Designing a nanobody against a Pleistophoridae RNA polymerase

The target is a DNA-directed RNA polymerase from Pleistophoridae, possibly just one domain of it. The binder is a nanobody, numbered sequentially along its chain rather than by an antibody scheme.

Target sequence: MFRTILIEDNISILPTSKDHLTSLYMATNKKYTNRIIPNEGIGIRVKEIKKINGKELVEGCYIIYLEFILITYKLFKDEIVEATIIKQDENGIYLMHSIVNTIHVKILFPGTVKKYFVMKDSPEKHMCWCWTYKNDNFYFKNGQFVRCKIVHVSYTPFLVEARMDDNGLGPKEWW

Starting nanobody: QVQLQESGGGLVQPGGSLRLSCAASGTTLSNNNLGWYRQAPGKERELVASILSDGFTLYAESVEGRFTISRDNVKNTLYLQMNSLKPEDTAMYYCRDWTTESWGQGTQVTVSS

Folding the sequences together gives this model.
């Protein structure tokens, strides 16, 4: 879910021949875009400079003191999101999400079990998760597009956990 | 108690000039950090020019060289001189005093043939 937050910070810019706000926006976005903001999610972009409190010259740079509105993307419990399966192991299924990166799924449909197999040209055992429903086998495959429901988000370290255990969740192709 | 009153907006042809004024009461602008914002219909509000208490100025790239922010401490008034106006400068313009956290009501600038 996209949100806005107010941030107070100082931002360094070069005193070039172009003394303009574009440099300030660029430097502020460089500091906050795609960054984890504790308890607020992922920084997307600066929406608005709310206030410029001052400046000082330090070592050939202007240090601009400002307040700004940052757009963030924050995940909430029970939110449904889409992602792609990137790997599977004994601890569950790992997804790649376009904004938050990795999502870990431990909770799967009842009747989901680990399946082990050996590839003809590889000595290594391979593992995937398989949902067994009414005598049919539905395999989780790397590269599948899935829907998952958020269970928990932590920020130290940043970890996103989700579930795929209800109607309409899991690989989109199943539904 | 702090009041900011904008004036000087209007209709002007492309290439024309306008001077916006922001008269202040309840504060002395000479020591304050100030800015001009604009908002066009359907767009986000943007900061276009700023002047700090020490006279330091910043301009948006889209207005640099065309707009000049200044203040007159005797008249307690903030100005925005707008030259070489373009249709994309059409917006509601707002005076902002960051030190007192005050806004003006806005003045409309329309650049059209």
């Amino acid at each position: 879910m996209f949100r806005t937050i107010l941030i107070e910070d100082n931002i360094s810019i070069l005193p070039t021949s172009k003394d303009h706000l574009t440099s300030l926006y660029m430097a502020t976005n460089k500091k906050y875009t795609n960054r984890i903001i504790p308890n607020e999610g992922i920084g997307i972009r600066v929406k608005e400079i709310k206030k410029i409190n001052g400046k000082e010259l330090v070592e050939g740079c202007y240090i601009i003191y400002l307040e700004f509105i940052l757009i963030t993307y924050k995940l909430f419990k029970d939110e449904i999101v889409e992602a792609t399966i990137i790997k599977q192991d004994e601890n569950g299924i790992y997804l790649m999400h376009s904004i938050v990166n990795t999502i870990h799924v431990k909770i799967l449909f009842p009747g989901t079990v680990k399946k082990y197999f050996v590839m003809k040209d590889s000595p290594e055992k391979h593992m995937c998760w398989c949902w067994t429903y009414k005598n049919d086998n539905f395999y989780f495959k790397n590269g599948q597009f899935v829907r998952c429901k958020i269970v928990h988000v932590s920020y130290t370290p940043f970890l996103v956990e989700a579930r795929m255990d209800d109607n309409g969740l899991g690989p989109k192709e199943w539904w | 108690q702090v009041q900011l009153q904008e004036s000087g907006g209007g209709l002007v042809q492309p290439g024309g000039s306008l001077r916006l004024s922001c008269a202040a009461s309840g504060t002395t602008l000479s020591n304050n950090n100030l800015g001009w914002y604009r908002q066009a219909p359907g767009k986000e509000r943007e900061l276009v020019a700023s002047i700090l208490s020490d006279g330091f100025t910043l301009y948006a790239e889209s207005v640099e060289g065309r707009f000049t922010i200044s203040r007159d401490n005797v008249k307690n008034t903030l100005y925005l001189q707008m030259n070489s106006l373009k249709p994309e400068d059409t917006a509601m313009y707002y005076c902002r005093d960051w030190t007192t956290e005050s806004w003006g009501q806005g003045t409309q600038v329309t650049v059209s043939s």

The site on the target includes a loop (K18, D19, H20), adjoining helical residues (L21, T22, L24) and strands carrying R45, K47 through K55, Y62, I64 and E67. All structures and binding effects here are computed, and none is measured. Each trial edits the nanobody and is compared with the running best, initially the starting design.

1. Q: What does E101Y do in CDR3? A: It is predicted to destabilize the complex greatly and is dropped. E101 forms a salt bridge with target K51, whereas the tyrosine variant has no reliable pose. A neutral ring cannot supply that charge pairing, which may account for the loss.

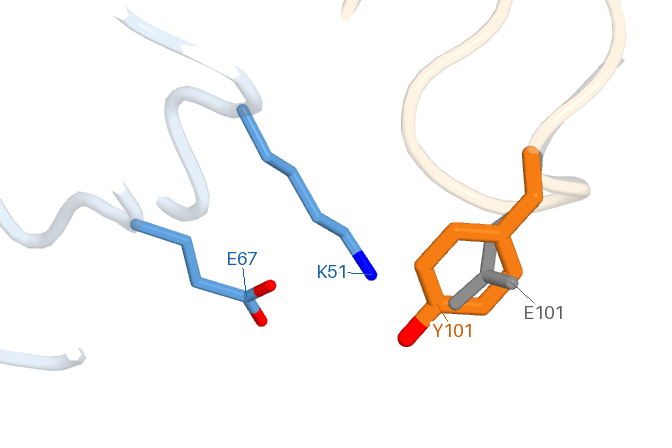
E101Y laid onto the earlier pose near target K51 and E67, with the old side chain gray, the new one orange and target residues blue. These views use one predicted model apiece and draw its polar contacts as dashes; a bond that most other predictions lack is treated as absent in the text.

2. Q: How does L58K fare in CDR2? A: This variant is expected to be a much weaker binder and is set aside. L58 packs against target D19, H20 and L21; with lysine, no dependable arrangement emerges. Despite the nearby aspartate, the spot probably suits a nonpolar side chain better than a charged one.

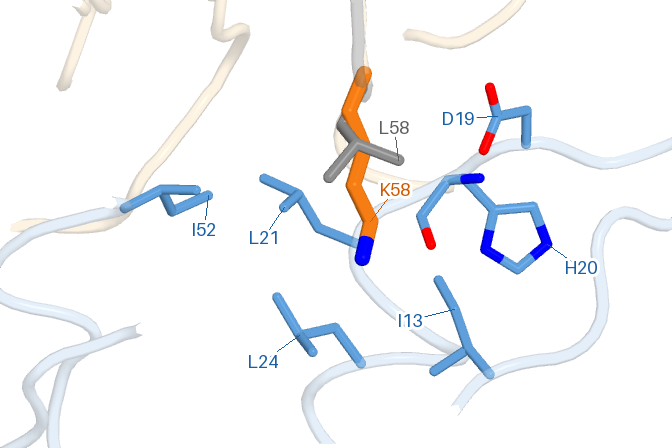
L58K laid onto the earlier pose near target D19, H20, L21 and L24.

3. Q: What comes of Y59I in CDR2? A: It is predicted to boost binding and joins the running best. Y59 makes a backbone hydrogen bond with target L21, while I59 only grazes target K18 through L21. Binder F56 also loses its packing against target D19. These contacts do not explain the gain.

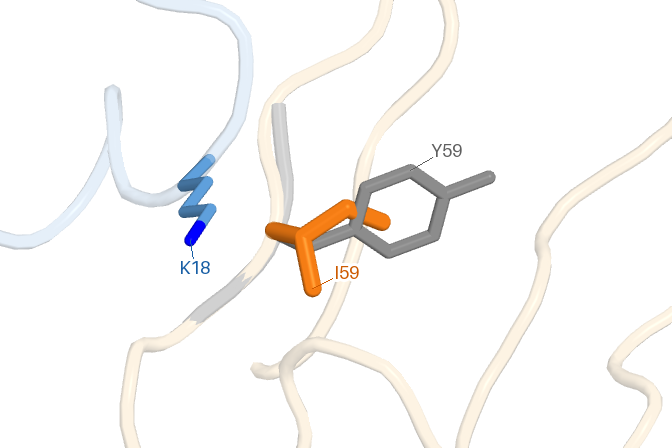
Y59I beside target K18.

4. Q: What is the effect of S50G in CDR2? A: The edit is expected to enhance affinity and is carried forward. S50 brushes target I52, and glycine makes no lasting contact. Elsewhere, binder E64 gains a hydrogen bond to target H20. Removing the side chain may let the nanobody settle differently, an indirect benefit.

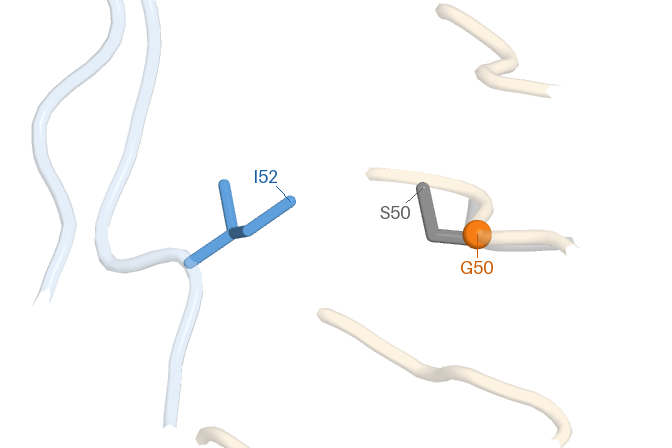
S50G beside target I52.

5. Q: What happens with N33P in CDR1? A: Predicted binding is about the same, so N33 stays. Its hydrogen bond to the backbone of target N53 gives way to a glancing proline contact with target I52 and N53. Binder R96 gains a hydrogen bond to the backbone of target K50, perhaps compensating, although it also approaches that lysine's like charge.

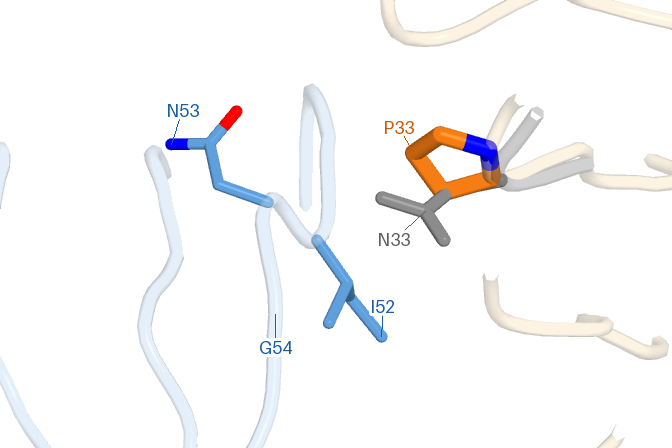
N33P near target I52, N53 and G54.

6. Q: How does I59F compare in CDR2? A: No real change in affinity is expected, and I59 remains. In the running best, I59 now makes backbone hydrogen bonds with target D19 and L21, which F59 only skims. Binder F56 and L58 gain packing on target H20 as binder E64 leaves it, and binder E61 hydrogen-bonds to target D19. The exchanges seem to cancel.

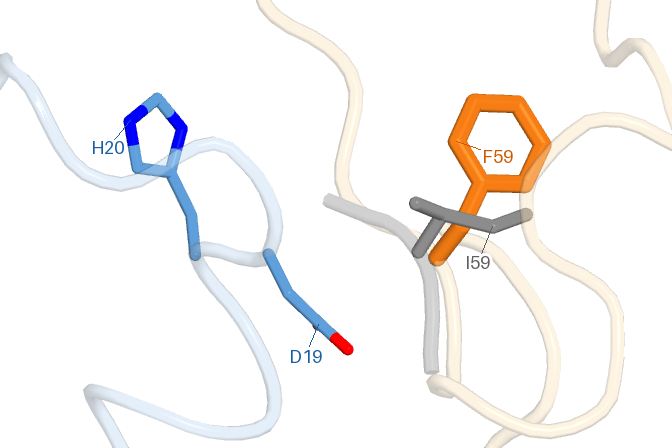
I59F near target D19 and H20.

7. Q: What do L52Y, L58Y and I59S do together in CDR2? A: They bring a large predicted loss, and none is kept. Beforehand, L52 packs on target I52, L58 packs on target L21, and I59 bonds to the target backbone. The variant cannot be placed with confidence. Tyrosine's bulk and hydroxyl may fit these nonpolar contacts poorly, but no single edit can be blamed.

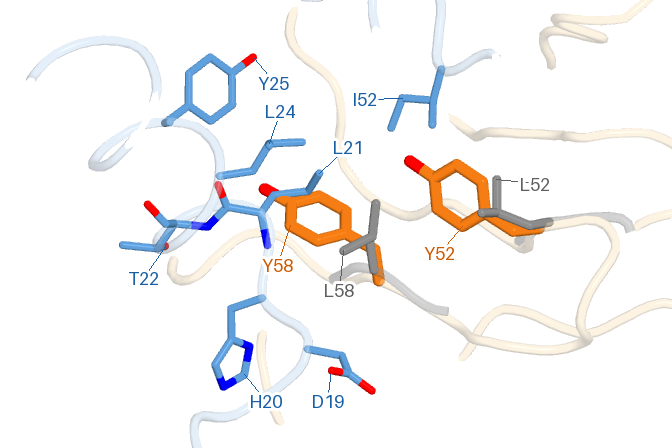
L52Y and L58Y laid onto the earlier pose near target H20, L21, L24 and I52.

8. Q: Where does F56R in CDR2 lead? A: It is predicted to diminish binding sharply and is discarded. F56 rests against target D19, K55 and Y62, while the arginine variant finds no convincing pose. Arginine could in principle pair with the aspartate, but a positive charge beside target K55 may cost more.

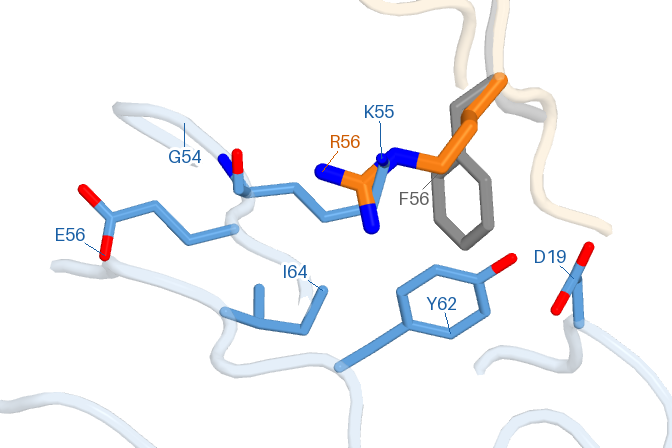
F56R laid onto the earlier pose near target D19, K55 and Y62.

9. Q: What about F56Y at the same position? A: Expected affinity is essentially unchanged, and F56 stays. Tyrosine preserves the packing on target D19, K55 and Y62 and adds a hydrogen bond to D19. That bond may only repay the cost of taking polar groups out of water.

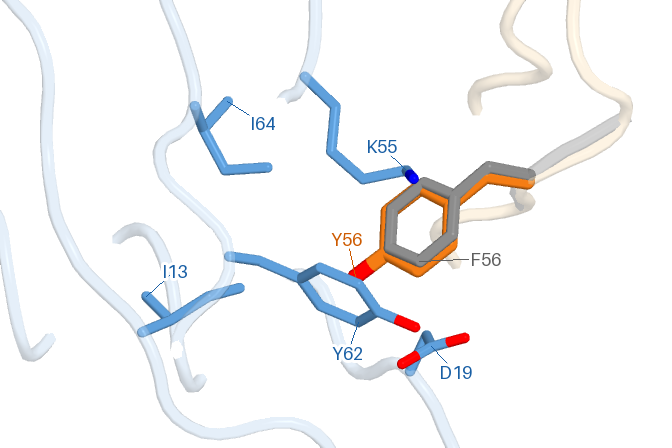
F56Y among target D19, K55, Y62 and I64.

10. Q: What follows from combining N33V, L58K and W98Y across the three CDRs? A: The combination is predicted to destabilize the complex severely and is dropped. N33 bonds to the backbone of target N53, L58 packs on target L21, and W98 lies against target K51 and I52; the variant has no trustworthy pose. L58K alone gives a large predicted loss in trial 2, so it could suffice here.

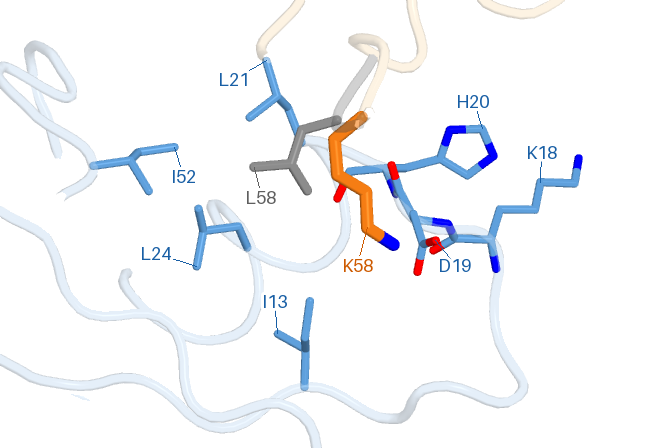
L58K laid onto the earlier pose near target H20, L21, L24 and I52.

11. Q: How does L58S turn out in CDR2? A: A far weaker binder is expected, so leucine remains. L58 packs on target L21, but with serine the placement becomes uncertain. Serine is small and uncharged, which suggests that avoiding charge is not enough and this position needs nonpolar bulk.

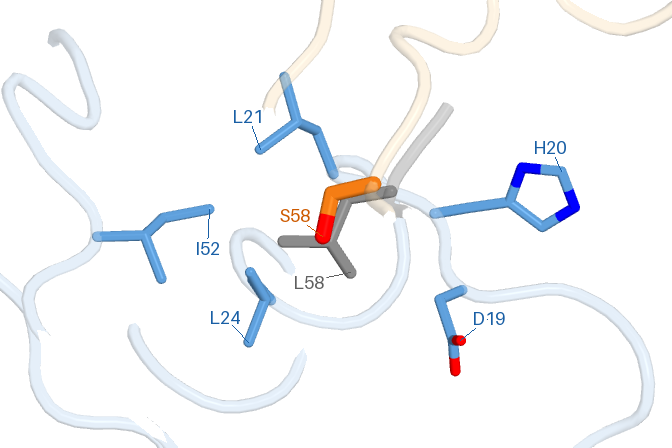
L58S near target H20, L21, L24 and I52.

12. Q: What results from T57E and L58F in CDR2 with W98F in CDR3? A: Predicted binding holds roughly level, and the edits are not adopted. Position 57 trades a faint contact with target D19 for one with H20. F58 extends leucine's packing on target L21 to H20, I52 and I64, and F98 keeps tryptophan's contacts with target K51 and I52. Possibly offsetting the wider packing, binder L47 leaves target I49 and binder I59 loses its bond to target L21.

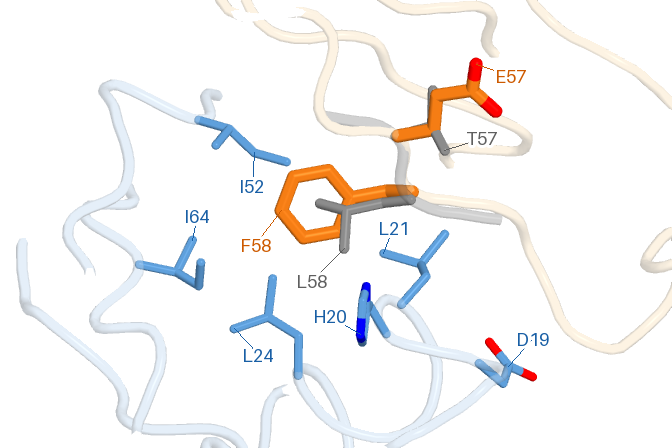
L58F and T57E near target D19, H20, L21, I52 and I64.

13. Q: What does F56Q do in CDR2? A: It is expected to leave affinity about where it is, and F56 is retained. Glutamine gives up the ring's packing on target D19 and Y62, but still lies against target K55 and hydrogen-bonds to its backbone. Binder T57 also bonds to that lysine, while binder D54 loses its salt bridge to it. Polar contacts can apparently stand in for the ring.

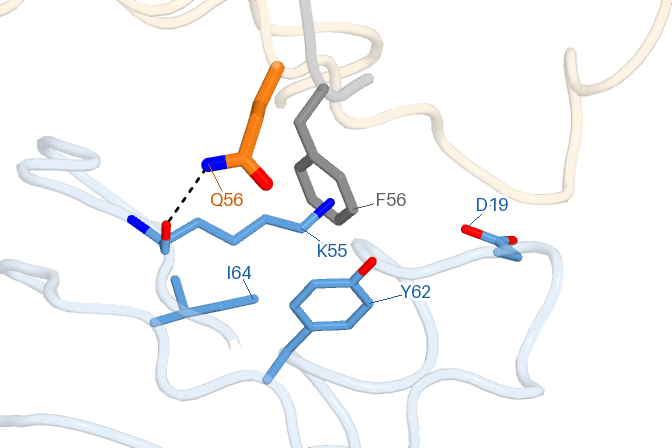
F56Q among target D19, K55, Y62 and I64.

14. Q: How does L58R fare in CDR2? A: The result is a large predicted loss, and the edit is rejected. Leucine's packing on target L21 gives way to an unresolved pose. As with lysine and serine, a polar side chain seems ill suited to this largely nonpolar patch.

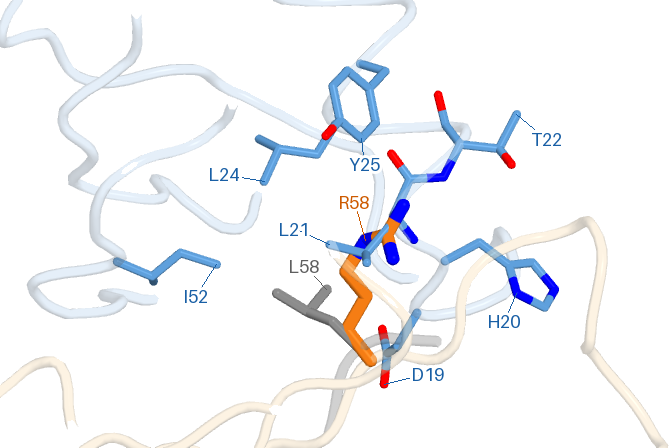
L58R laid onto the earlier pose near target D19, H20, L21 and L24.

15. Q: What comes of D54E, F56W and L58I together in CDR2? A: They are predicted to stabilize the complex, and all enter the running best. E54 keeps the salt bridge with target K55. W56 retains the packing on target D19, K55 and Y62, reaches I64 and hydrogen-bonds to D19. I58 packs on target D19, H20 and L24 as well as leucine's partner, L21. Fuller packing plausibly helps, but the credit cannot be divided among the edits.

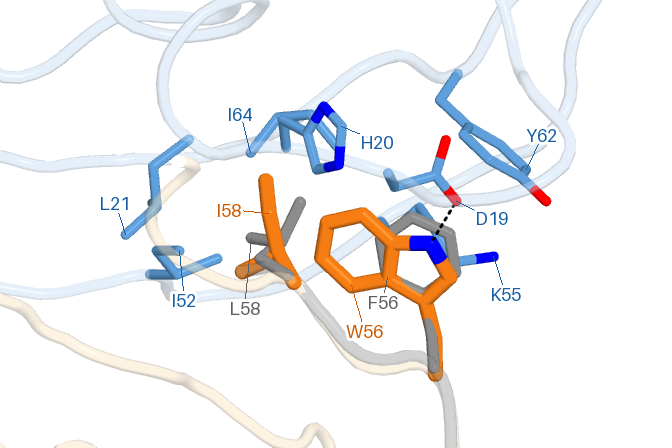
F56W and L58I among target D19, H20, L21, K55, Y62 and I64.

16. Q: What happens with W56Y and I59P in CDR2 plus R96H in CDR3? A: This set is expected to reduce affinity greatly and is not kept. Unlike W56, Y56 hydrogen-bonds to target H20 instead of D19 and does not pack on D19 or I64. P59 lacks isoleucine's backbone bonds to target D19 and L21, and position 96 only grazes target K50 either way. Binder E64 also comes away from target K18 and H20. The grip on the target loop appears disturbed, with no one edit isolated as the cause.

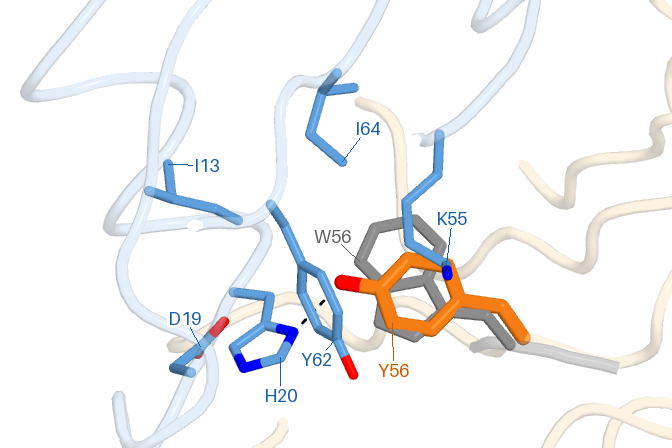
W56Y near target D19, H20, K55, Y62 and I64.

17. Q: What does I59P do by itself? A: It is predicted to diminish binding, so I59 stays. The backbone bonds to target D19 and L21 disappear, and binder W56 and I58 lose their hold on target D19, although binder E61 gains contacts with target D19 and T22. Proline has no backbone NH to donate, but F59 also loses those bonds without a predicted penalty. Proline's rigidity may therefore matter by displacing its neighbours.

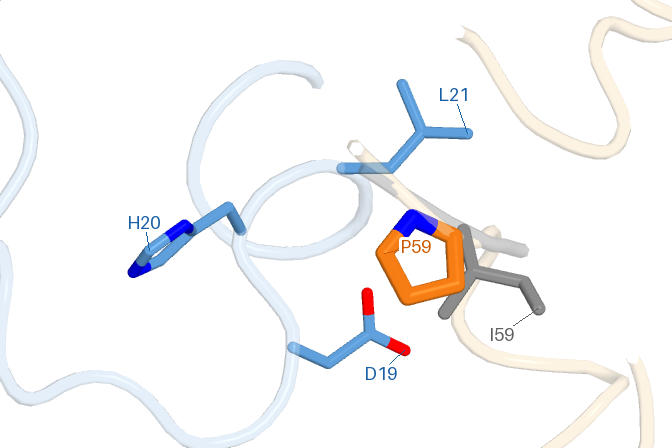
I59P near target D19, H20 and L21.

The overall best is the design from trial 15, carrying S50G, D54E, F56W, L58I and Y59I. It is expected to be a much stronger binder than the start, though its modelled interface is only moderately certain.

Final nanobody: QVQLQESGGGLVQPGGSLRLSCAASGTTLSNNNLGWYRQAPGKERELVAGILSEGWTIIAESVEGRFTISRDNVKNTLYLQMNSLKPEDTAMYYCRDWTTESWGQGTQVTVSS

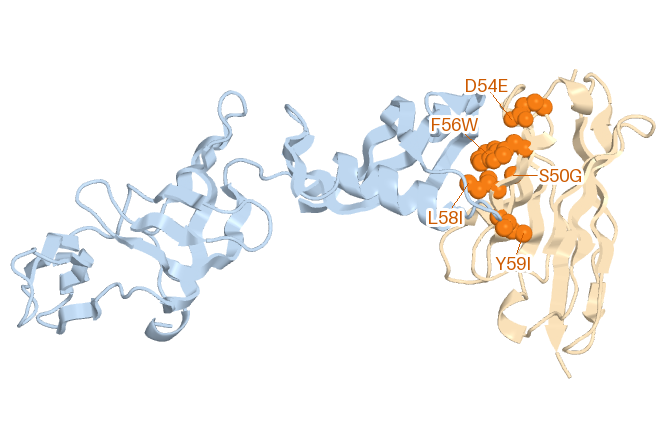
The whole final complex, with the target pale blue, the binder pale orange and side chains that differ from the start as orange spheres.

What does this target want from a binder? The predictions favor a nonpolar side chain at binder position 58, against target L21, and an uncharged one at 56, beside target D19, K55 and Y62. Isoleucine and tryptophan fill these places in the best design, while tyrosine and glutamine at 56 roughly match phenylalanine. Glycine is favored at 50 and isoleucine at 59, for reasons the contacts leave unclear. Acidic side chains at 101 and 54 pair with target K51 and K55, and the evidence for needing one is stronger at 101.

The modelled interface also rests on binder L52 and W98 packing against target I52. Framework residues that no trial edits contribute too: binder Y37 bonds to the backbone of target I49 and K50, binder L47 packs on target L21 and I49, and binder E44 and R45 pair with target R45 and E48, respectively. The predictions argue against lysine, arginine or serine at 58, arginine at 56, proline at 59 and tyrosine at 101.